# Side-chain swaps in a nanobody against a cyclic diguanosine monophosphate-binding protein

A phenylalanine on a target helix, met by both CDR2 and CDR3 of the starting nanobody, marks this site on a cyclic diguanosine monophosphate-binding protein from Rhodanobacteraceae. Beside it lie a strand bearing an aspartate and loops rich in arginine. All structures are computed, and each swap's effect is inferred from the modelled interface rather than measured.

Target: MEASRPSGERRRFQRIALQGAVKLYARDGSWPADLIDLSLRGVLVSHPAGCDQPPGTRFRMDLRIFENLPVSMGVSLMRSDATQLAFAWDRIDLDSFARLKRLLELNVEQPELLHRELTELGR

Starting nanobody: QVQLQESGGGLVQPGGSLRLSCAASGSISSVNIVGWYRQAPGKQREPVAISFVSGSTSYAEPVKGRFTISRDNAQNKVYLQMNSLKPEDTAVYYCWLLNVRDDTESWGQGTQVTVSS

Structure prediction before any mutation:
């Protein structure tokens, strides 16, 4: 595992295109969706049929990357259009945040290792 | 480019308190996630406290109830109040900022906190 970056360094992260199943929960219902990408600010998913919630709506999101790695988190809807919903993180525990950040770092620095890391998470 | 400078570290006895400050060279606004990380000798840098854009905060389990993150956007400062300090809290503490508009992160230079009798 690579050590933390030196102090004072600035880095631009890129989104990771990942496949995964998503379940969204709000006060009025629940909807299945597909993961489109992840970033340090939030998550982009497919727009499920019948989900007409306005921006600002808080959801609980269950995200399954591979069959055995469920993550549950609080998200806020930032944008919606006919094909996609964009969420910002609203409440995520720091262990989950650190894991997500690790995946995004690998995507920038050592993309070949990202496949290995995702395989390990799926076990 | 936002530059971050920490202060407030030092040597303190167990049970004591310290308040870390982080001065940002540019505006810290509602589009910035801010936080504190720490790195103990021989360990990886780990998050300690994060303040999200929504105003929600999250803390690492070992520090919950003892540490409080806050920010002052008018003065472009981020703080970490550390109470009931333990030897296990000994580390270099880093201020961290993520701009969610362009997905860039910035780190401070670090400030040493040593908790020792």

Numbering is sequential along each chain, without an antibody scheme. Swaps are always in the nanobody, and each design is compared with the parent, the best sequence up to that point.

## 1. S54V and Y59F

In CDR2, Ser54 hydrogen-bonds to target Asp90, and Tyr59 grazes target Leu94. The design comes out far behind in the prediction and is dropped. No reliable complex emerges, so the lost hydrogen bond is only a possible cause.

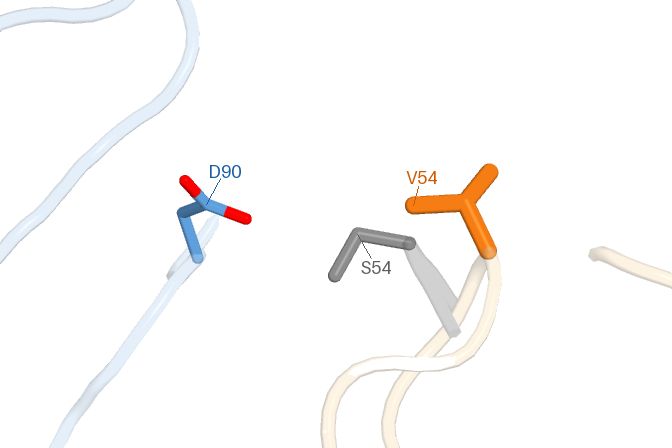
S54V near target Asp90, overlaid on the parent's pose, with old side chains gray, new ones orange and target residues blue. Only one of the repeated predictions is pictured each time, with dashes for its possible hydrogen bonds; the text counts only contacts that most of the models share.

## 2. S54K and E105L

Ser54 again gives up its bond to target Asp90, while Glu105 in CDR3 forms salt bridges with target Arg11 and Lys101. The calculation strongly disfavors the pair, and the parent stays. The binding mode is uncertain, but leucine cannot pair with these positive charges, which may contribute.

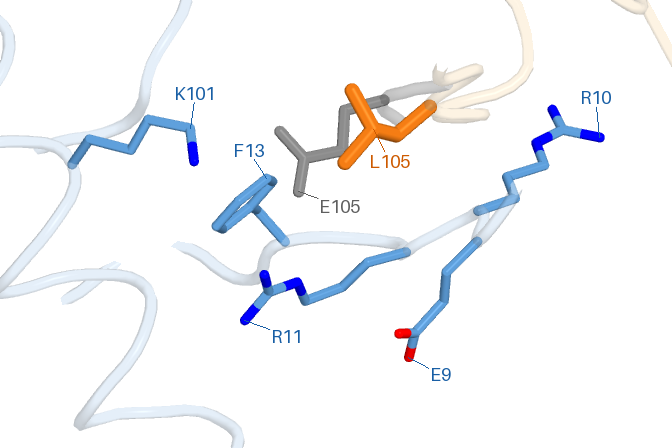
E105L overlaid on the parent's pose, with target Arg11, Phe13 and Lys101.

## 3. I33M and V100A

Ile33 in CDR1 only brushes target Leu40, and Val100 in CDR3 meets target Arg41 through both side chain and backbone. The design is predicted to bind better and becomes the parent. Met33 reaches target Phe97, plausibly adding hydrophobic contact, while Ala100 keeps the backbone hydrogen bond. CDR2 also adjusts: Phe52 trades target Phe97 for Asp90 and Arg91, and Ser56 loses its bonds to target Asp90.

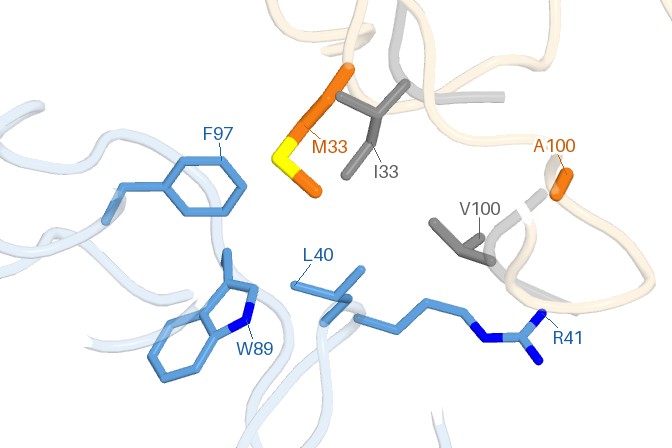
I33M and V100A with target Leu40, Arg41, Trp89 and Phe97.

## 4. S54V and Y59F

The swaps of design 1 return on the new parent, where Ser54 still bonds to target Asp90 and Tyr59 skims target Leu94. This time they come out ahead in the prediction and are kept. Val54 rests against target Asp90, Ser56 regains a hydrogen bond to it, and Phe52 returns to target Phe97. Phe59 remains peripheral. The pair's effect evidently depends on the surrounding sequence.

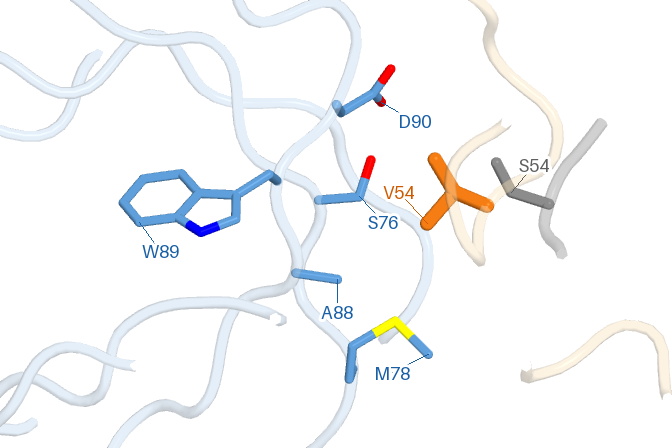
S54V with target Met78 and Asp90, the parent overlaid on the new pose.

## 5. F52G and V54Y

In CDR2, Phe52 lies against target Trp89, Ile92 and Phe97, and Val54 against target Asp90. The swaps are predicted to be very damaging and are discarded. The nanobody shifts, bringing Tyr54 to target Val108 and Glu109. Removing the ring probably empties a hydrophobic patch, though the bulky tyrosine may also displace the loop.

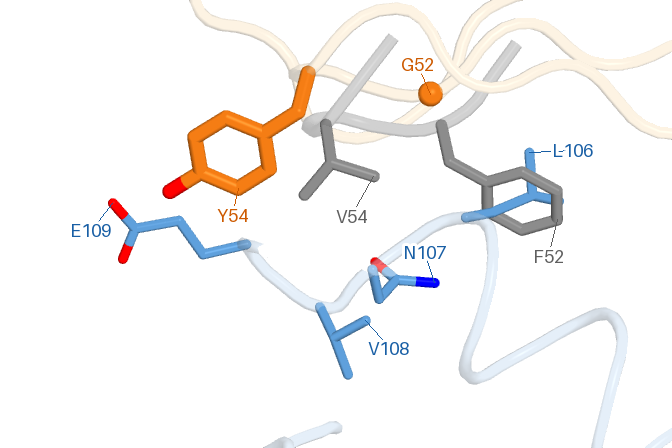
F52G and V54Y with target Leu106, Val108 and Glu109, the parent overlaid on the new pose.

## 6. D102Y, D103R and T104A

These CDR3 residues run along target Arg11, Arg12 and Phe13, and Asp103 forms a salt bridge with target Arg41. Predicted binding is much worse, so the parent stands. The model finds no dependable placement. Reversing a charge beside several arginines is a plausible cause.

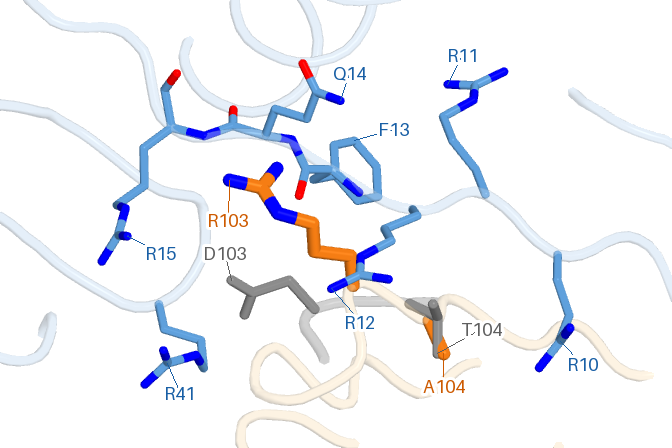
D103R and T104A overlaid on the parent's pose, with target Arg11, Phe13 and Arg41.

## 7. V54T and S56R

Both CDR2 residues meet target Asp90, Val54 by packing and Ser56 by a hydrogen bond. The design falls far behind in the prediction and is set aside. Its pose is unresolved. Arginine could in principle pair with the aspartate, but may be too long for this position.

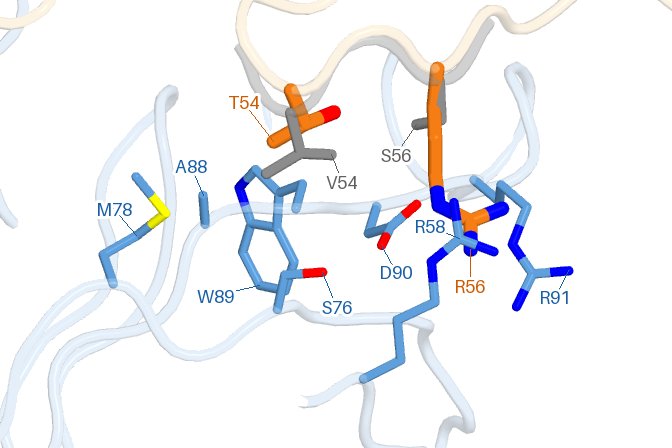
V54T and S56R overlaid on the parent's pose, with target Met78, Asp90 and Arg91.

## 8. V54S, D103G and E105D

Val54 touches target Asp90, while Asp103 and Glu105 form salt bridges with target Arg41 and Lys101, respectively. The calculation heavily disfavors this design, which is not kept. With no trustworthy complex and both loops altered, the cause is unclear.

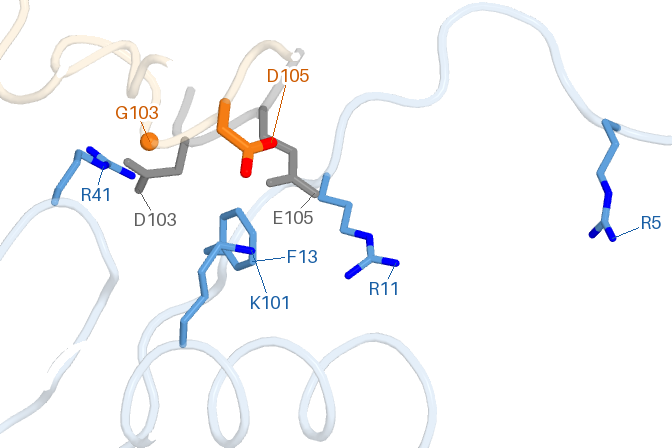
D103G and E105D with target Arg11, Phe13, Arg41 and Lys101.

## 9. D103G and E105D

The same salt-bridging CDR3 residues change, now with Val54 intact. Binding is again predicted to be far worse, and the parent remains. No settled pose appears, so this pair is sufficient for the loss without V54S. Removing one carboxylate and shortening the other probably weakens pairing with the basic surface.

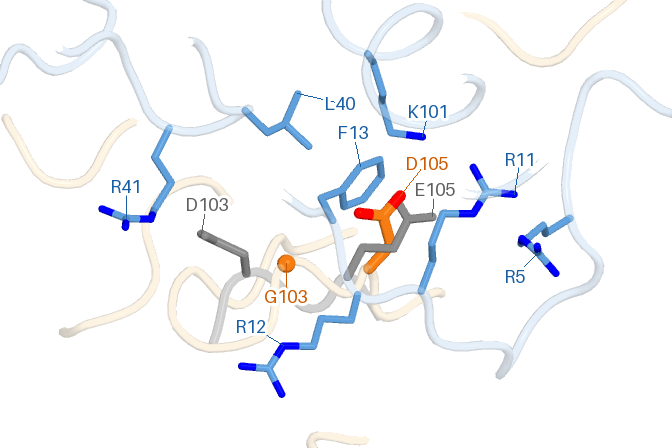
D103G and E105D overlaid on the parent's pose, with target Arg11, Arg41 and Lys101.

## 10. A100V, D103E and S106W

In CDR3, Ala100 bonds to target Arg41 through its backbone, Asp103 pairs with the same arginine, and Ser106 hardly reaches target Glu9 and Arg10. The combination is predicted to be advantageous and becomes the parent. Val100 restores side-chain contact with target Arg41, the longer Glu103 pairs with target Arg15 instead, and Trp106 lies against target Arg10. Aromatic rings often stack well on arginine, but any of the three swaps may contribute.

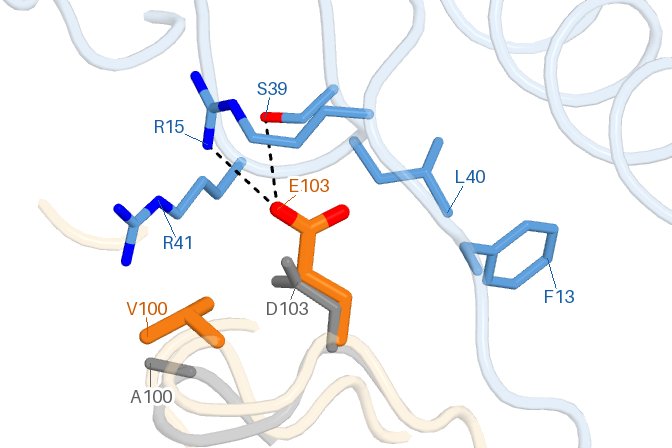
A100V and D103E with target Phe13, Arg15 and Arg41.

## 11. F52V, V100I and D102S

Phe52 spans target Trp89, Arg91, Ile92 and Phe97, Val100 holds target Arg41, and Asp102 has only slight contacts. The design trails far behind in the prediction and is dropped. Val52 retains target Ile92 but misses Trp89 and Phe97, and Ile100 loses the backbone bond to target Arg41. As in design 5, a smaller residue at 52 seems unable to cover the patch.

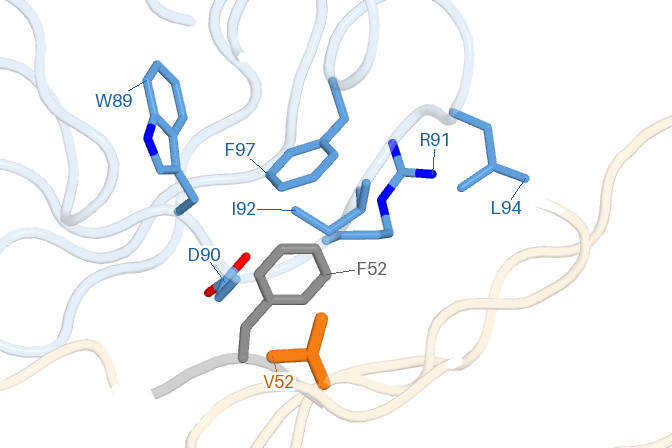
F52V with target Trp89, Ile92 and Phe97.

## 12. V54N and T57A

In CDR2, Val54 now sits against target Met78 and Asp90, while Thr57 grazes target Arg91. The calculation strongly disfavors the swaps, leaving the parent in place. Asn54 hydrogen-bonds to the side chain and backbone of target Asp90 but leaves Met78, and Ser56 loses its bond to the target Arg91 backbone. The new polar contacts apparently do not repay these losses.

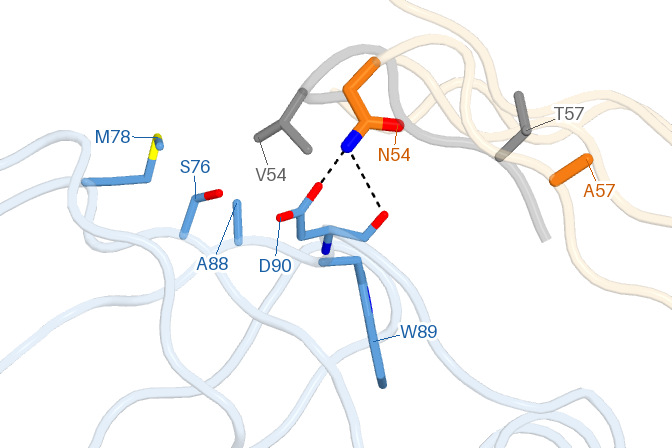
V54N and T57A with target Met78, Trp89 and Asp90.

## 13. I50V, S56K and F59E

Within CDR2, Ile50 contacts target Leu94 and Phe97, Ser56 bonds to target Asp90 and Arg91, and Phe59 skims target Leu94. The design is predicted to bind much worse and is discarded. It has no credible pose. A long cation at 56 may fit poorly, as in design 7, and valine offers the helix less hydrophobic surface.

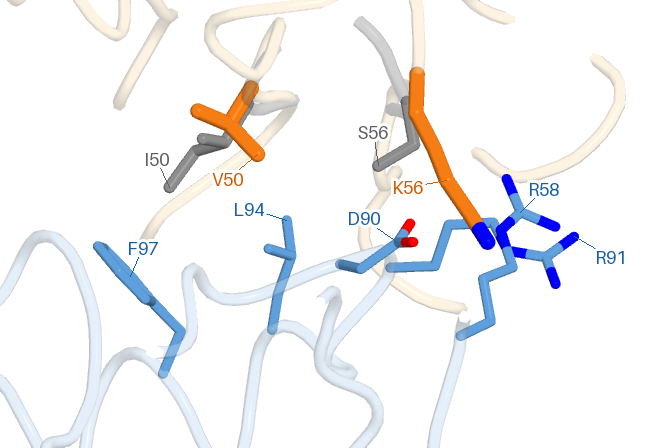
I50V and S56K overlaid on the parent's pose, with target Asp90, Arg91, Leu94 and Phe97.

## 14. L98Y, E103D and T104K

In CDR3, Leu98 touches target Leu40, Glu103 pairs with target Arg15, and Thr104 lies against target Arg10. The changes are predicted to be severely damaging and are not retained. The docking is indeterminate. Earlier parents accommodate Asp103, so crowding by tyrosine or repulsion of lysine seems more likely.

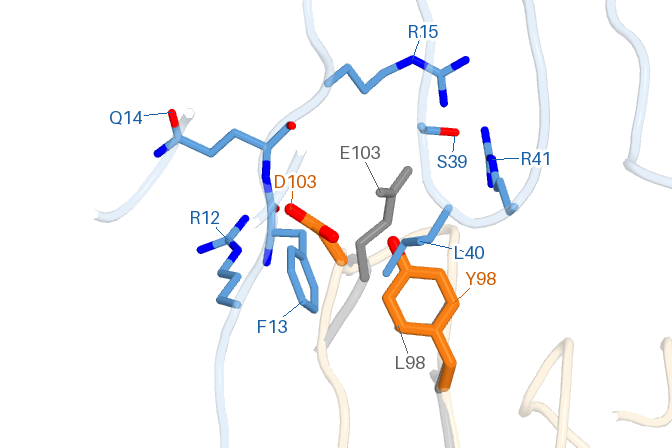
L98Y and E103D overlaid on the parent's pose, with target Arg15, Leu40 and Arg41.

## 15. V54A and T104A

Val54 contacts target Met78 and Asp90, and Thr104 contacts target Arg10. The design comes out far behind in the prediction, and the parent holds. Ala104 still reaches target Arg10, but Ala54 loses both partners and Phe52 leaves target Trp89 and Arg91. This points tentatively to looser CDR2 packing.

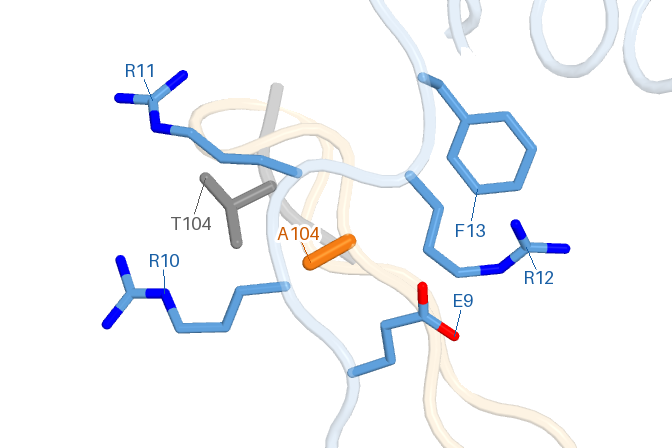
T104A with target Arg10, Arg11 and Arg12.

## 16. V53F and W106E

Val53 in CDR2 has no consistent target partner, while Trp106 lies against target Arg10. The calculation disfavors the pair by a wide margin, and it is dropped. Phe53 reaches target Met78 and Ala88, and Glu106 forms a salt bridge with target Arg10, although Val54 loses target Met78 and other CDR2 contacts with target Arg91 disappear. These mixed changes do not readily explain so large a loss.

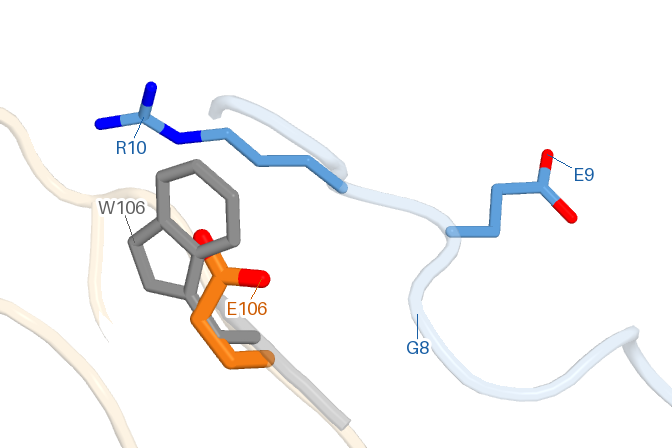
W106E with target Gly8, Glu9 and Arg10.

## 17. S58D, L98Q and T104L

Ser58 in CDR2 bonds to the backbone of target Ile92 and touches target Leu94. Leu98 and Thr104 meet target Leu40 and Arg10, respectively. Predicted binding is far worse, so the parent is unchanged. No convincing complex forms, perhaps because a charge and an amide now face hydrophobic residues.

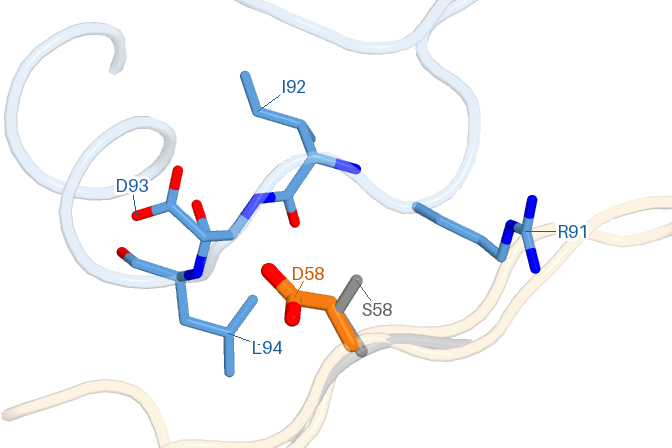
S58D overlaid on the parent's pose, with target Ile92, Asp93 and Leu94.

## 18. M33T, V53F and S56G

Met33 contacts target Arg41 and Phe97, Val53 lacks a steady partner, and Ser56 bonds to target Asp90 and Arg91. The calculation favors this design, which becomes the parent. Thr33 withdraws from the interface, while Phe53 meets target Arg41, Met78 and Ala88. Gly56 bonds to target Asp90 through its backbone, and Glu103 gains a bond to the target Leu40 backbone. Given design 16, any benefit of Phe53 depends on context, perhaps on room left by the smaller residues.

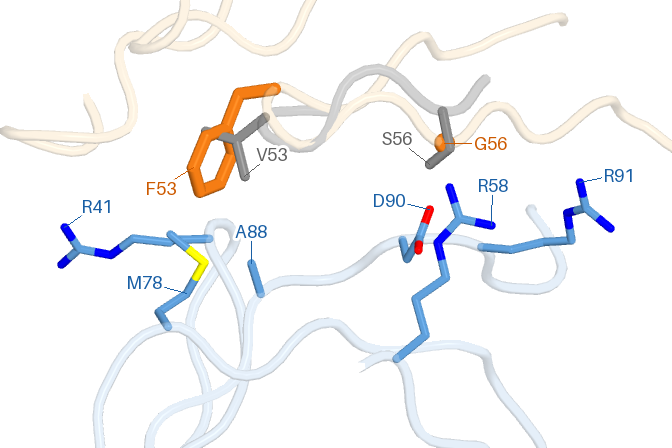
V53F and S56G with target Arg41, Met78, Ala88 and Asp90.

## 19. V100L, D102T and E103G

Val100 holds target Arg41, and Asp102 brushes target Arg12 and Phe13. Glu103 pairs with target Arg15 and Arg41 and bonds to target Ser39 and Leu40. The design lands far behind in the prediction and is not kept. Leu100 preserves the valine's contacts, but Gly103 retains only the backbone pairing with target Phe13, making the missing carboxylate the likeliest cause.

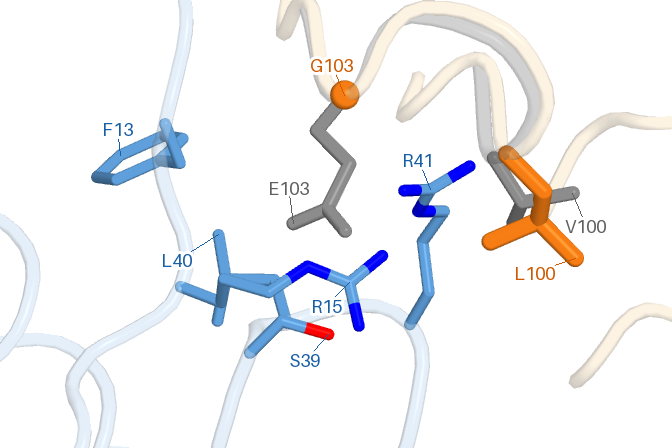
V100L and E103G with target Phe13, Arg15, Ser39 and Arg41.

## What this target wants from a binder

Design 18 is the best overall. It carries I33T, V53F, S54V, S56G, Y59F, D103E and S106W, has a confidently modelled interface, and is predicted to bind far better than the starting nanobody.

Final nanobody: QVQLQESGGGLVQPGGSLRLSCAASGSISSVNTVGWYRQAPGKQREPVAISFFVGGTSFAEPVKGRFTISRDNAQNKVYLQMNSLKPEDTAVYYCWLLNVRDETEWWGQGTQVTVSS

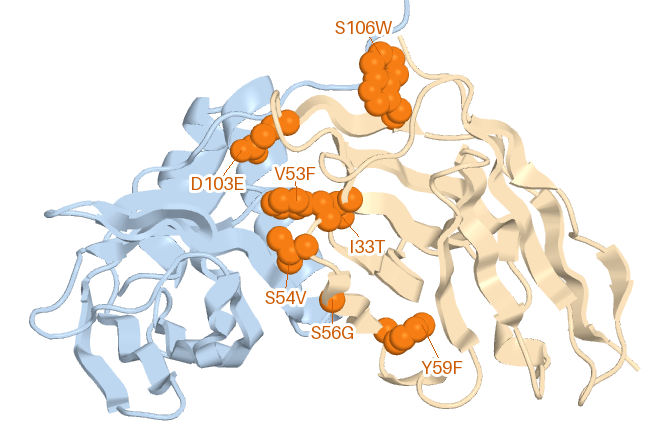
The final complex, with the target pale blue, the nanobody pale orange and side chains that differ from the start as orange spheres.

The predictions favor hydrophobic cover for target Leu94 and Phe97, supplied by nanobody Pro47, Ile50, Phe52 and Trp96. Along the target strands, they favor aromatic Phe52 and Phe53, a compact nonpolar Val54, and small residues at 56 and 58 that allow hydrogen bonds to target Asp90 and Ile92.

In CDR3, they favor Glu103 facing target Arg15 and Arg41, and Glu105 facing target Arg11 and Lys101, both also pairing backbone to backbone with the target loop. Leu98, Val100 and Trp106 add packing against target Leu40, Arg41 and Arg10, respectively.

Disfavored designs shrink Phe52, replace Val54, put long cations at 56, remove the CDR3 carboxylates or add positive charge at 103 or 104. Because every design combines swaps, these preferences are inferences, and the same swap can fare differently on another parent.